Tuning a helical minibinder against a Gemmatimonadota lipoprotein

This site posed a mixed chemical problem: a binder had to cover small, mostly nonpolar side chains while also accommodating charged arginines and exposed backbone groups. The target was a lipoprotein from a Gemmatimonadota bacterium, possibly a single domain of it, and the binder was an 86-residue minibinder. Every structure and binding effect here was computed rather than measured.

Target sequence: MQSYFRCLAMISVLALGACASGSGGSSAPRSNPNQIVAAELTGQYSTMSVYEAIGRLRPTWFRTRATEAEAVARVDNQNYGLSYLRSLPAEDVATLNFVNRRDATFRFGGRWDGPVIQVTTLRR

Starting binder: SYETKLFLLQLLTLQRAAAALARAAREAAEGDEPTEEERRRLRRAKRRYTLAIKGNIETQAMEEMGYPPEERMKVHISFTIKILSQ

This is the structural model for those sequences.
């Protein structure tokens, strides 16, 4: 019987901890639809690839617009095909950012035919 | 009670580790690219959080095997020392 109470309490602490840190002065918003931070990648996601984690947390990042190419995975300023994210552990991620095509030109220069999923790893 | 004291210490340890991880993750996400110091803080916060979870899982397994709270407290303290040493 105490096991259920402890499981519920541990789940509550995880929710409260994330909420309290996110709103540590009521200035932090909840989640950014164009960003995944490392705290969101804990628990069940820590054993997943980046590809799987994005599919669970932000599936719309993988949708391809009719007028655009498939997203490019930009990992620590190197460009890869989207499939590269299947080999990249979510555990190694500091941040994930979805950058639409227009903003990608502004941020990274050059020409982009579609959006960019920017991955900043903890190795850098 | 001793059981209540153990439960509260475990809850506090996990809460502190979870809050520190959330803080470090937000700091790493605020700029265009995290600094090396922000990366180190985030890695440390992740290690400490993992240890807090492992400690709670291990003491829960001990409770299911019938260990008294005094023995489970020793294990909790061992994990607390590991967390502080990260």
């Amino acid at each position: 019987m105490q096991s259920y109470f402890r499981c519920l309490a541990m789940i509550s602490v995880l929710a409260l901890g994330a909420c309290a840190s996110g709103s540590g002065g009521s200035s932090a918003p909840r989640s950014n639809p164009n960003q995944i931070v490392a705290a969101e990648l804990t628990g069940q996601y820590s054993t997943m690839s980046v590809y799987e984690a994005i599919g669970r947390l932000r599936p719309t990042w993988f949708r391809t617009r009719a007028t655009e190419a498939e997203a490019v995975a930009r990992v620590d300023n190197q460009n890869y095909g989207l499939s590269y994210l299947r080999s990249l552990p979510a555990e190694d991620v500091a941040t994930l950012n979805f950058v639409n095509r227009r903003d990608a030109t502004f941020r990274f220069g050059g020409r982009w035919d579609g959006p960019v999923i920017q991955v900043t790893t903890l190795r850098r | 009670s001793y059981e209540t004291k153990l439960f509260l210490l475990q809850l506090l340890t996990l809460q502190r580790a979870a809050a520190a991880l959330a803080r470090a993750a937000r700091e790493a996400a605020e700029g265009d690219e995290p600094t090396e110091e922000e990366r180190r803080r985030l890695r440390r916060a992740k290690r400490r959080y993992t240890l807090a979870i492992k400690g709670n899982i291990e003491t829960q397994a001990m409770e299911e095997m019938g260990y008294p709270p005094e023995e489970r407290m020793k294990v909790h303290i061992s994990f607390t020392i590991k967390i502080l040493s990260q």

In the starting model, the binder's first helix ran past target R6 and V13 and on to target V37, A38, A39 and T42. Its second helix gathered R39, L42, R43 and K46 around target L122, while binder E3 and E63 both formed salt bridges with target R6. Each mutant was built on the best design so far, called the baseline, and compared with it. Substitution positions always refer to the binder.

1. R to G at position 23, R to D at position 26 and A to D at position 29 together weakened predicted affinity. Binder R26 had hydrogen-bonded to the backbone of target S21, binder A29 had rested on target V37, and binder R23 had lacked a regular partner. The mutant could not be placed reliably. A carboxylate beside valine or a helix-loosening glycine could each have been responsible.

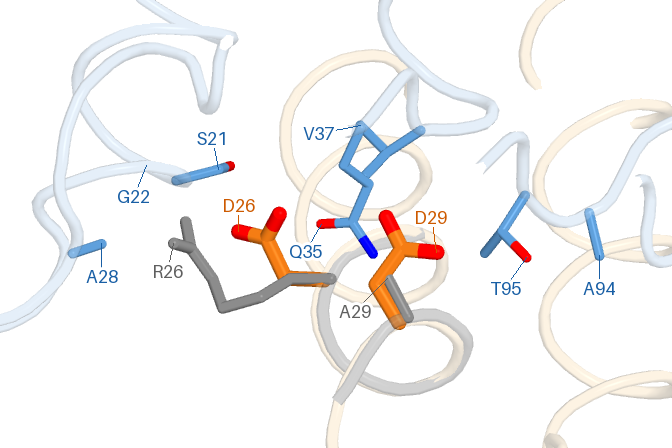
R to D at position 26 and A to D at position 29, overlaid on the earlier pose, with old side chains gray, new ones orange and target residues, including S21, Q35 and V37, blue. Throughout, dashed lines are the polar contacts of just the one model drawn; the text goes by what most predictions agree on, which may be fewer bonds.

2. With A to L at position 22, the binder's modelled hold loosened. The alanine had only grazed target A39, and leucine left the binding mode uncertain. There may have been too little room for a larger side chain.

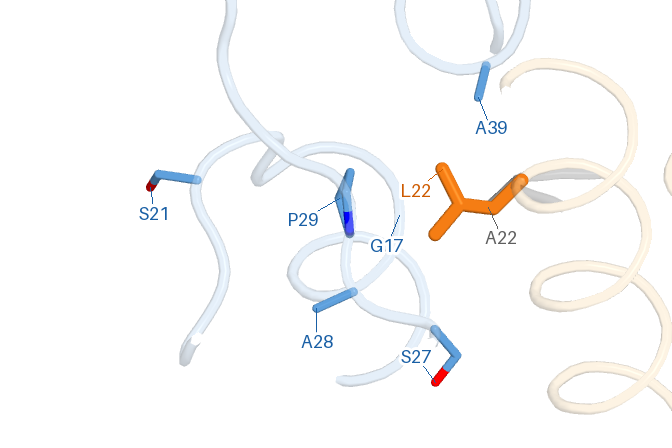
A to L at position 22, near target S21, P29 and A39.

3. The predicted affinity conferred by R to H at position 23, R to Q at position 39 and E to W at position 63 trailed the baseline's. Binder R39 had hydrogen-bonded to the backbone of target T121 and lain against target L122 and R124. Tryptophan could not reproduce the salt bridge to target R6, but no dependable complex emerged to show which substitution mattered.

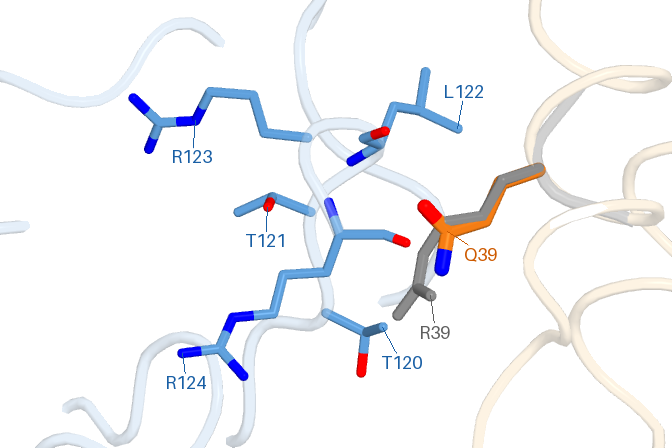
R to Q at position 39, overlaid on the earlier pose beside target T121, L122 and R124.

4. The binder with A to L at position 22, L to M at position 42 and E to Q at position 64 was expected to bind less avidly than the baseline. Binder L42 had nestled among target A38, A94 and L122, whereas binder E64 had made no lasting contact. The mutant's placement was unresolved. Since the position 22 substitution had already hurt alone, this said little about methionine.

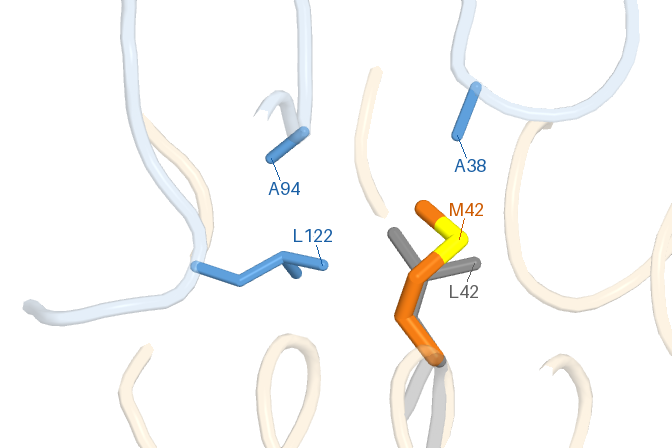
L to M at position 42, superimposed on the earlier pose among target A38, A94 and L122.

5. Judged against the baseline, the mutant with E to L at position 36 had a predicted hold neither appreciably firmer nor looser. A marginal contact with target R124 disappeared, and binder L21 picked up target A39. The glutamate apparently contributed little in this background, and the starting design remained the baseline.

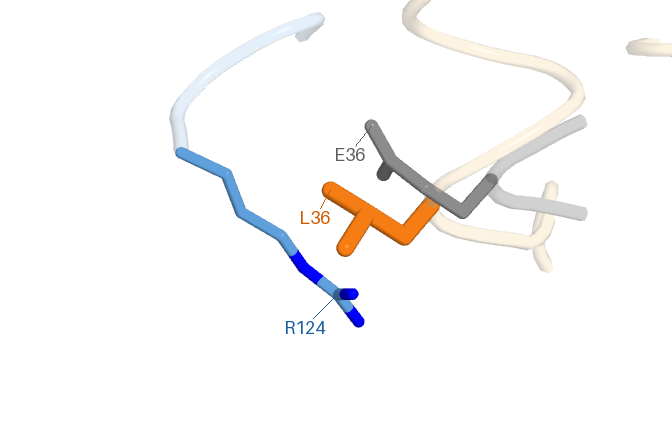
E to L at position 36, near target R124.

6. S in place of L at position 21 weakened computed affinity. The leucine had leaned on target T42, and with serine no convincing arrangement was found. A short, polar side chain probably could not supply the same nonpolar cover for the threonine's methyl group.

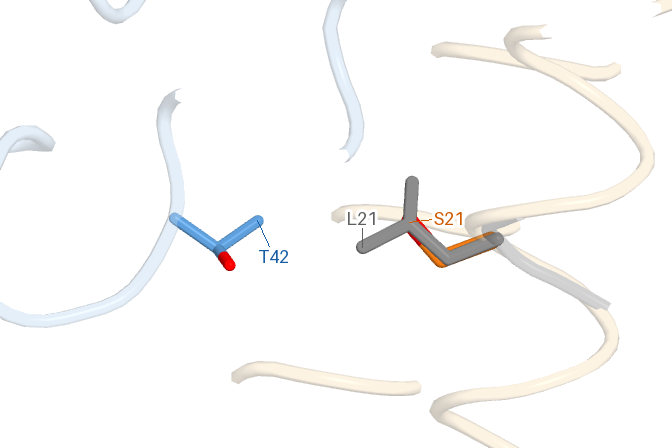
L to S at position 21, overlaid on the earlier pose beside target T42.

7. With F to L at position 7, A to G at position 18 and Y to F at position 49, the predicted hold loosened. Binder F7 had lain against target R6, binder Y49 had brushed target T42, and binder A18 had had no consistent partner. The new complex was uncertain, leaving a lost ring, a lost hydroxyl and a more flexible helix as possible causes.

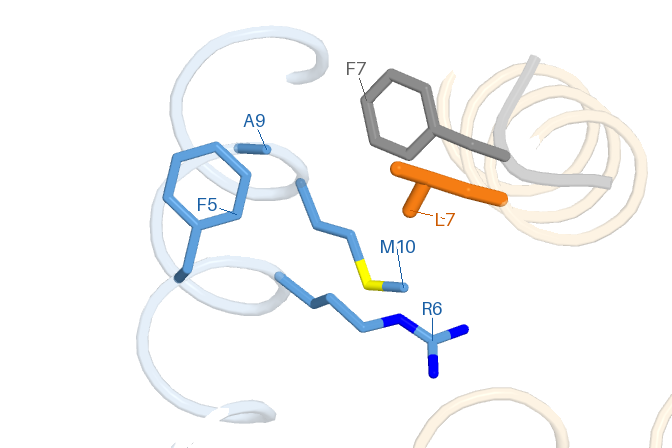
F to L at position 7, near target F5, R6, A9 and M10.

8. The modelled affinity conferred by L to V at position 21, A to V at position 25 and Y to M at position 49 fell short of the baseline's. Binder A25 had sat against target A38 and A39, with the other two near target T42. No reliable geometry resulted. Valine branches close to the backbone, so it may have crowded this patch or destabilized the helix.

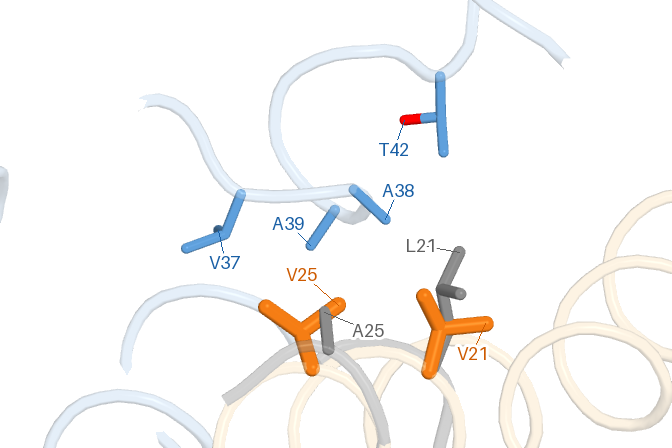
A to V at position 25 and L to V at position 21, overlaid on the earlier pose near target A38, A39 and T42.

9. The binder with E to S at position 33 was expected to bind less avidly than the baseline. This loop glutamate had no persistent target partner, yet the mutant could not be positioned with confidence. The contacts did not explain the loss.

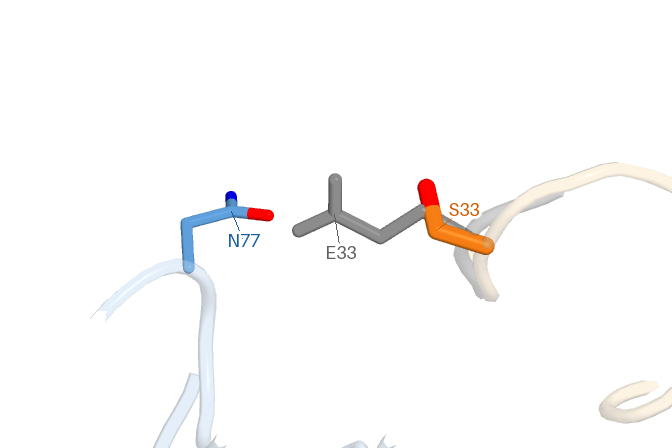
E to S at position 33, superimposed on the earlier pose near target N77.

10. Judged against the baseline, the mutant with F to W at position 7 had a looser predicted hold. Phenylalanine had packed against target R6, and tryptophan gave no trustworthy complex. Both rings can pair well with arginine, so the difficulty may have been the indole's size or shape.

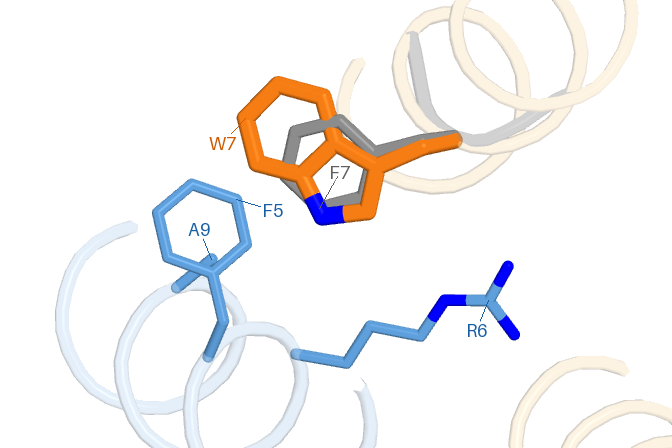
F to W at position 7, overlaid on the earlier pose near target F5, R6 and A9.

11. A to D at position 25, A to M at position 29 and E to D at position 63 together lowered predicted affinity. The two alanines had fitted against target V37, A38 and A39, and the glutamate had paired with target R6. Charge and bulk on the alanine face were plausible liabilities, although the mutant's binding mode stayed undefined.

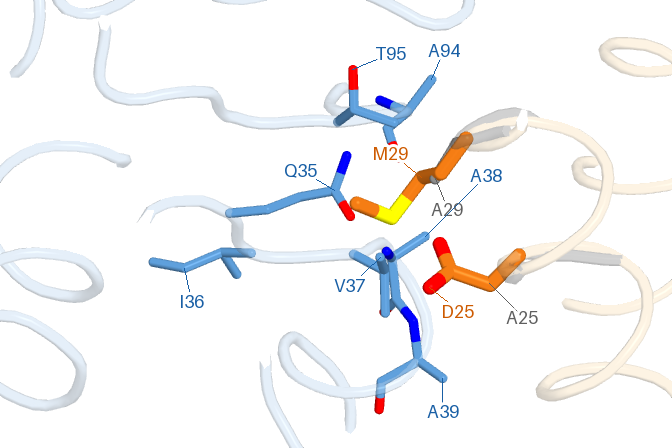
A to D at position 25 and A to M at position 29, overlaid on the earlier pose near target V37, A38 and A39.

12. With A to H at position 18, the modelled hold tightened. Alanine had made no regular contact, while histidine just reached target S21. The longer, polar ring may have helped span a gap, though so light a touch was thin evidence. This mutant became the baseline.

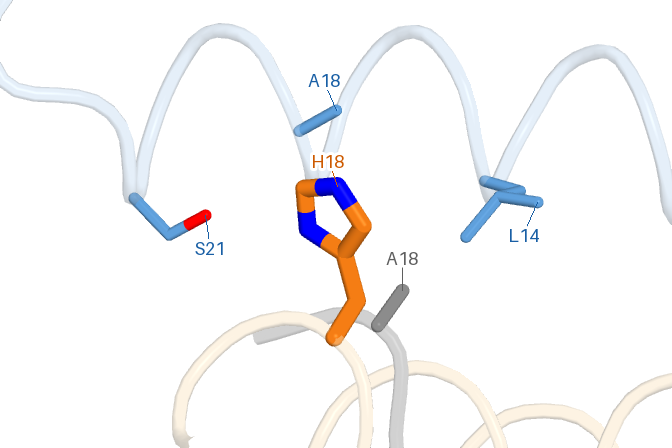
A to H at position 18, near target L14, A18 and S21.

13. The predicted affinity conferred by H to A at position 18, R to K at position 23 and Y to L at position 49 trailed the baseline's by a wide margin. The mutant gave up the histidine near target S21 and the tyrosine that by then rested on target T42, and it had no dependable placement. Undoing the previous gain probably explained at least part of the drop.

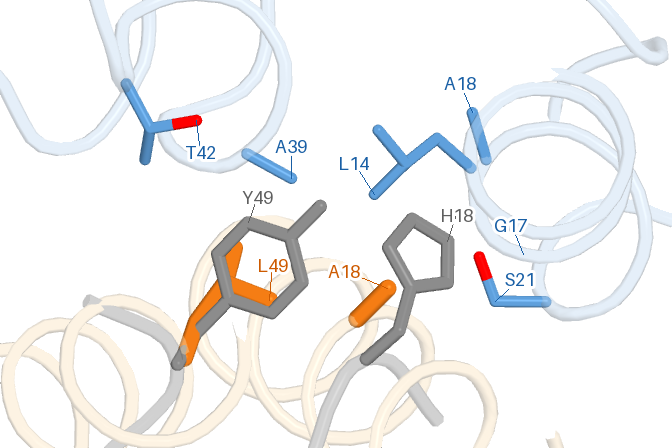
Y to L at position 49 and H to A at position 18, near target S21, A39 and T42.

14. The binder with L to F at position 21, R to D at position 26 and R to I at position 39 was expected to bind far more avidly than the baseline. Binder F21 covered target A38, A39 and T42, where leucine had reached only A39. Position 26 traded a faint contact with target S21 for one with V37. Binder I39 met target L122 and R124, where arginine had by then met only R124. Binder E36 gained a salt bridge to target R124, while binder K46 lost its packing against target L122. Replacing a positive charge beside a target arginine with a hydrophobic group plausibly helped, but that effect was not isolated. All three substitutions were carried forward.

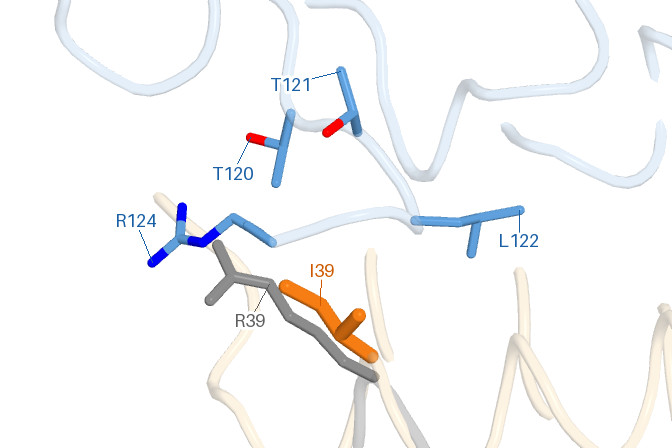
R to I at position 39, near target T120, T121, L122 and R124.

15. Judged against the new baseline, the mutant with A to D at position 29 had a far looser predicted hold. The alanine had fitted against target Q35 and V37, with a backbone hydrogen bond to Q35. Aspartate left no credible complex, probably because so close an approach would bury its charge. The same substitution may have hurt mutant 1.

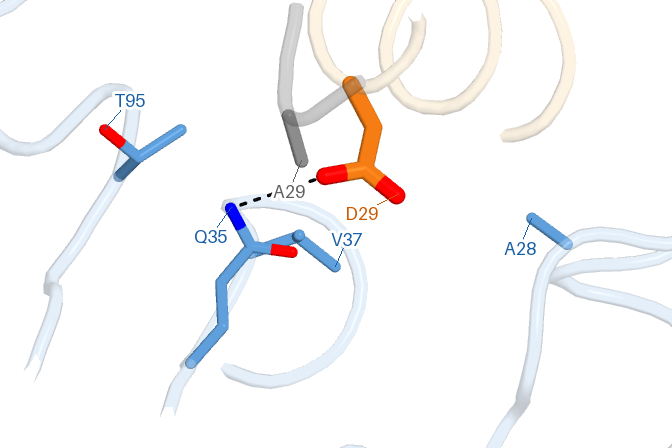
A to D at position 29, near target Q35, V37 and T95.

16. A to I at position 28 sharply weakened computed affinity. Isoleucine pressed against target T95, which alanine had only skimmed. However, binder A25 lost target A38 and A39, and binder A29 lost target V37. The extra bulk seemed to prop the helix away from the surface, gaining a local contact at its neighbors' expense.

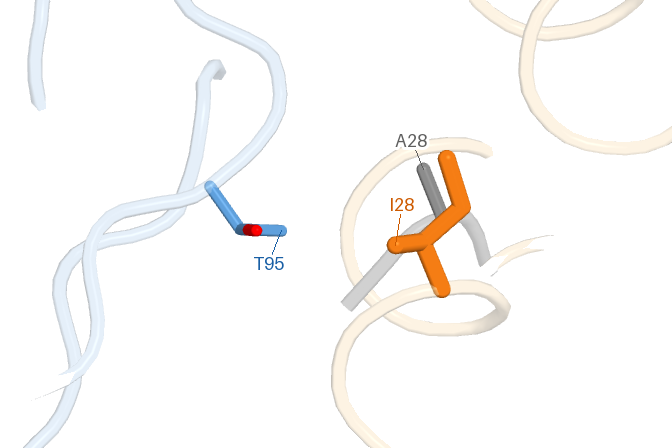
A to I at position 28, beside target T95.

17. With D to Q at position 32, the predicted hold loosened greatly. The loop aspartate had lightly touched target N97, R107 and Q118, and the mutant's placement was uncertain. Lost attraction to the arginine or an altered loop shape could have accounted for this.

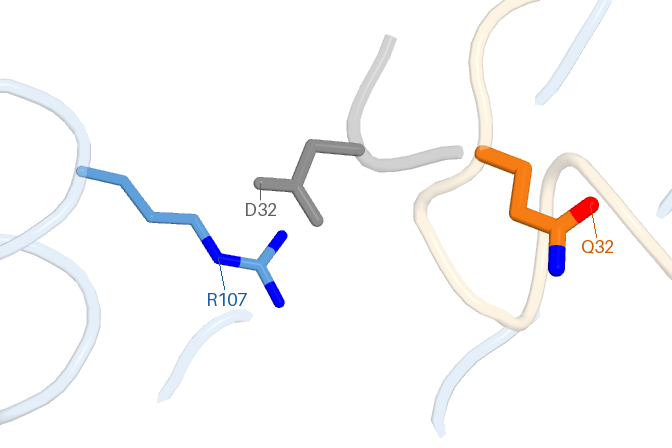
D to Q at position 32, overlaid on the earlier pose beside target R107.

18. The predicted affinity conferred by F to L at position 21 roughly equalled the baseline's. Leucine kept target A39 but gave up A38 and T42. This suggested that mutant 14 owed its gain mainly to position 26, position 39 or both. The baseline retained F21.

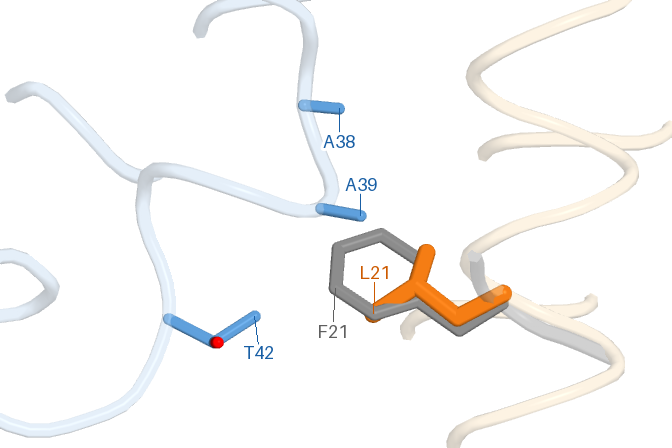
F to L at position 21, near target A38, A39 and T42.

19. The binder with E to A at position 63 was expected to bind more avidly than the baseline. By then the glutamate only grazed target S3 and R6. Alanine made no lasting contact, and binder F7 lost its packing against target R6 and M10, so the contacts did not account for the gain. The substitution was kept.

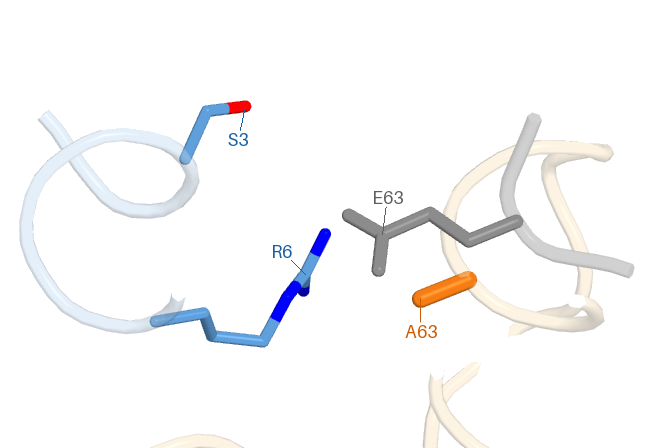
E to A at position 63, near target S3 and R6.

The best design overall was mutant 19, which carried H18, F21, D26, I39 and A63 and was predicted to bind far better than the start.

Final binder: SYETKLFLLQLLTLQRAHAAFARAADEAAEGDEPTEEEIRRLRRAKRRYTLAIKGNIETQAMAEMGYPPEERMKVHISFTIKILSQ

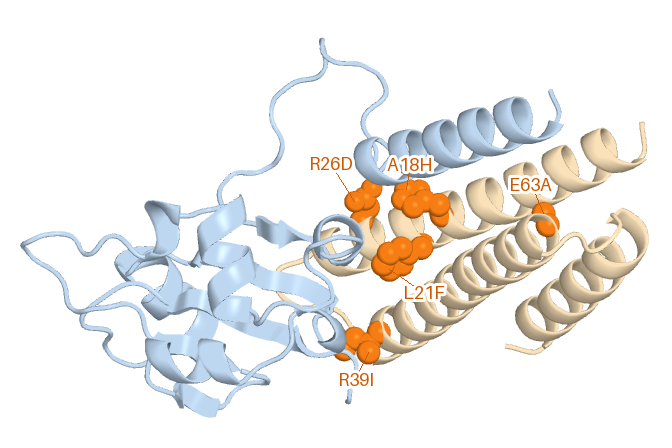
The whole final complex, with the target pale blue, the binder pale orange and side chains that differ from the start shown as orange spheres.

The predictions favored a first helix that lay close against target Q35 and V37 through A39. That meant alanines at binder positions 22, 25, 28 and 29, although position 25 was only ever changed alongside others. Position 21 suited a sizeable hydrophobic residue, with leucine and phenylalanine about equal. Histidine was preferred to alanine at position 18, and phenylalanine to tryptophan at position 7. In the confidently modelled final complex, these two rested on target A20 and A9 respectively, while binder L11 covered target V13 and binder E3 paired with target R6.

Around target L122, the favored design offered hydrophobic I39 and L42, with binder R43 and K46 hydrogen-bonding to the target backbone. Acidic residues faced the nearby arginines: binder D32 met target R107, and binder E33 and E36 formed salt bridges with target R124. Binder D26 and I39 were supported only jointly, and position 63 ultimately did better as alanine than glutamate. The models argued against bulk at positions 22 and 28, aspartate at 29, serine at 21, and swapping the loop acids at 32 and 33 for the neutral residues tried.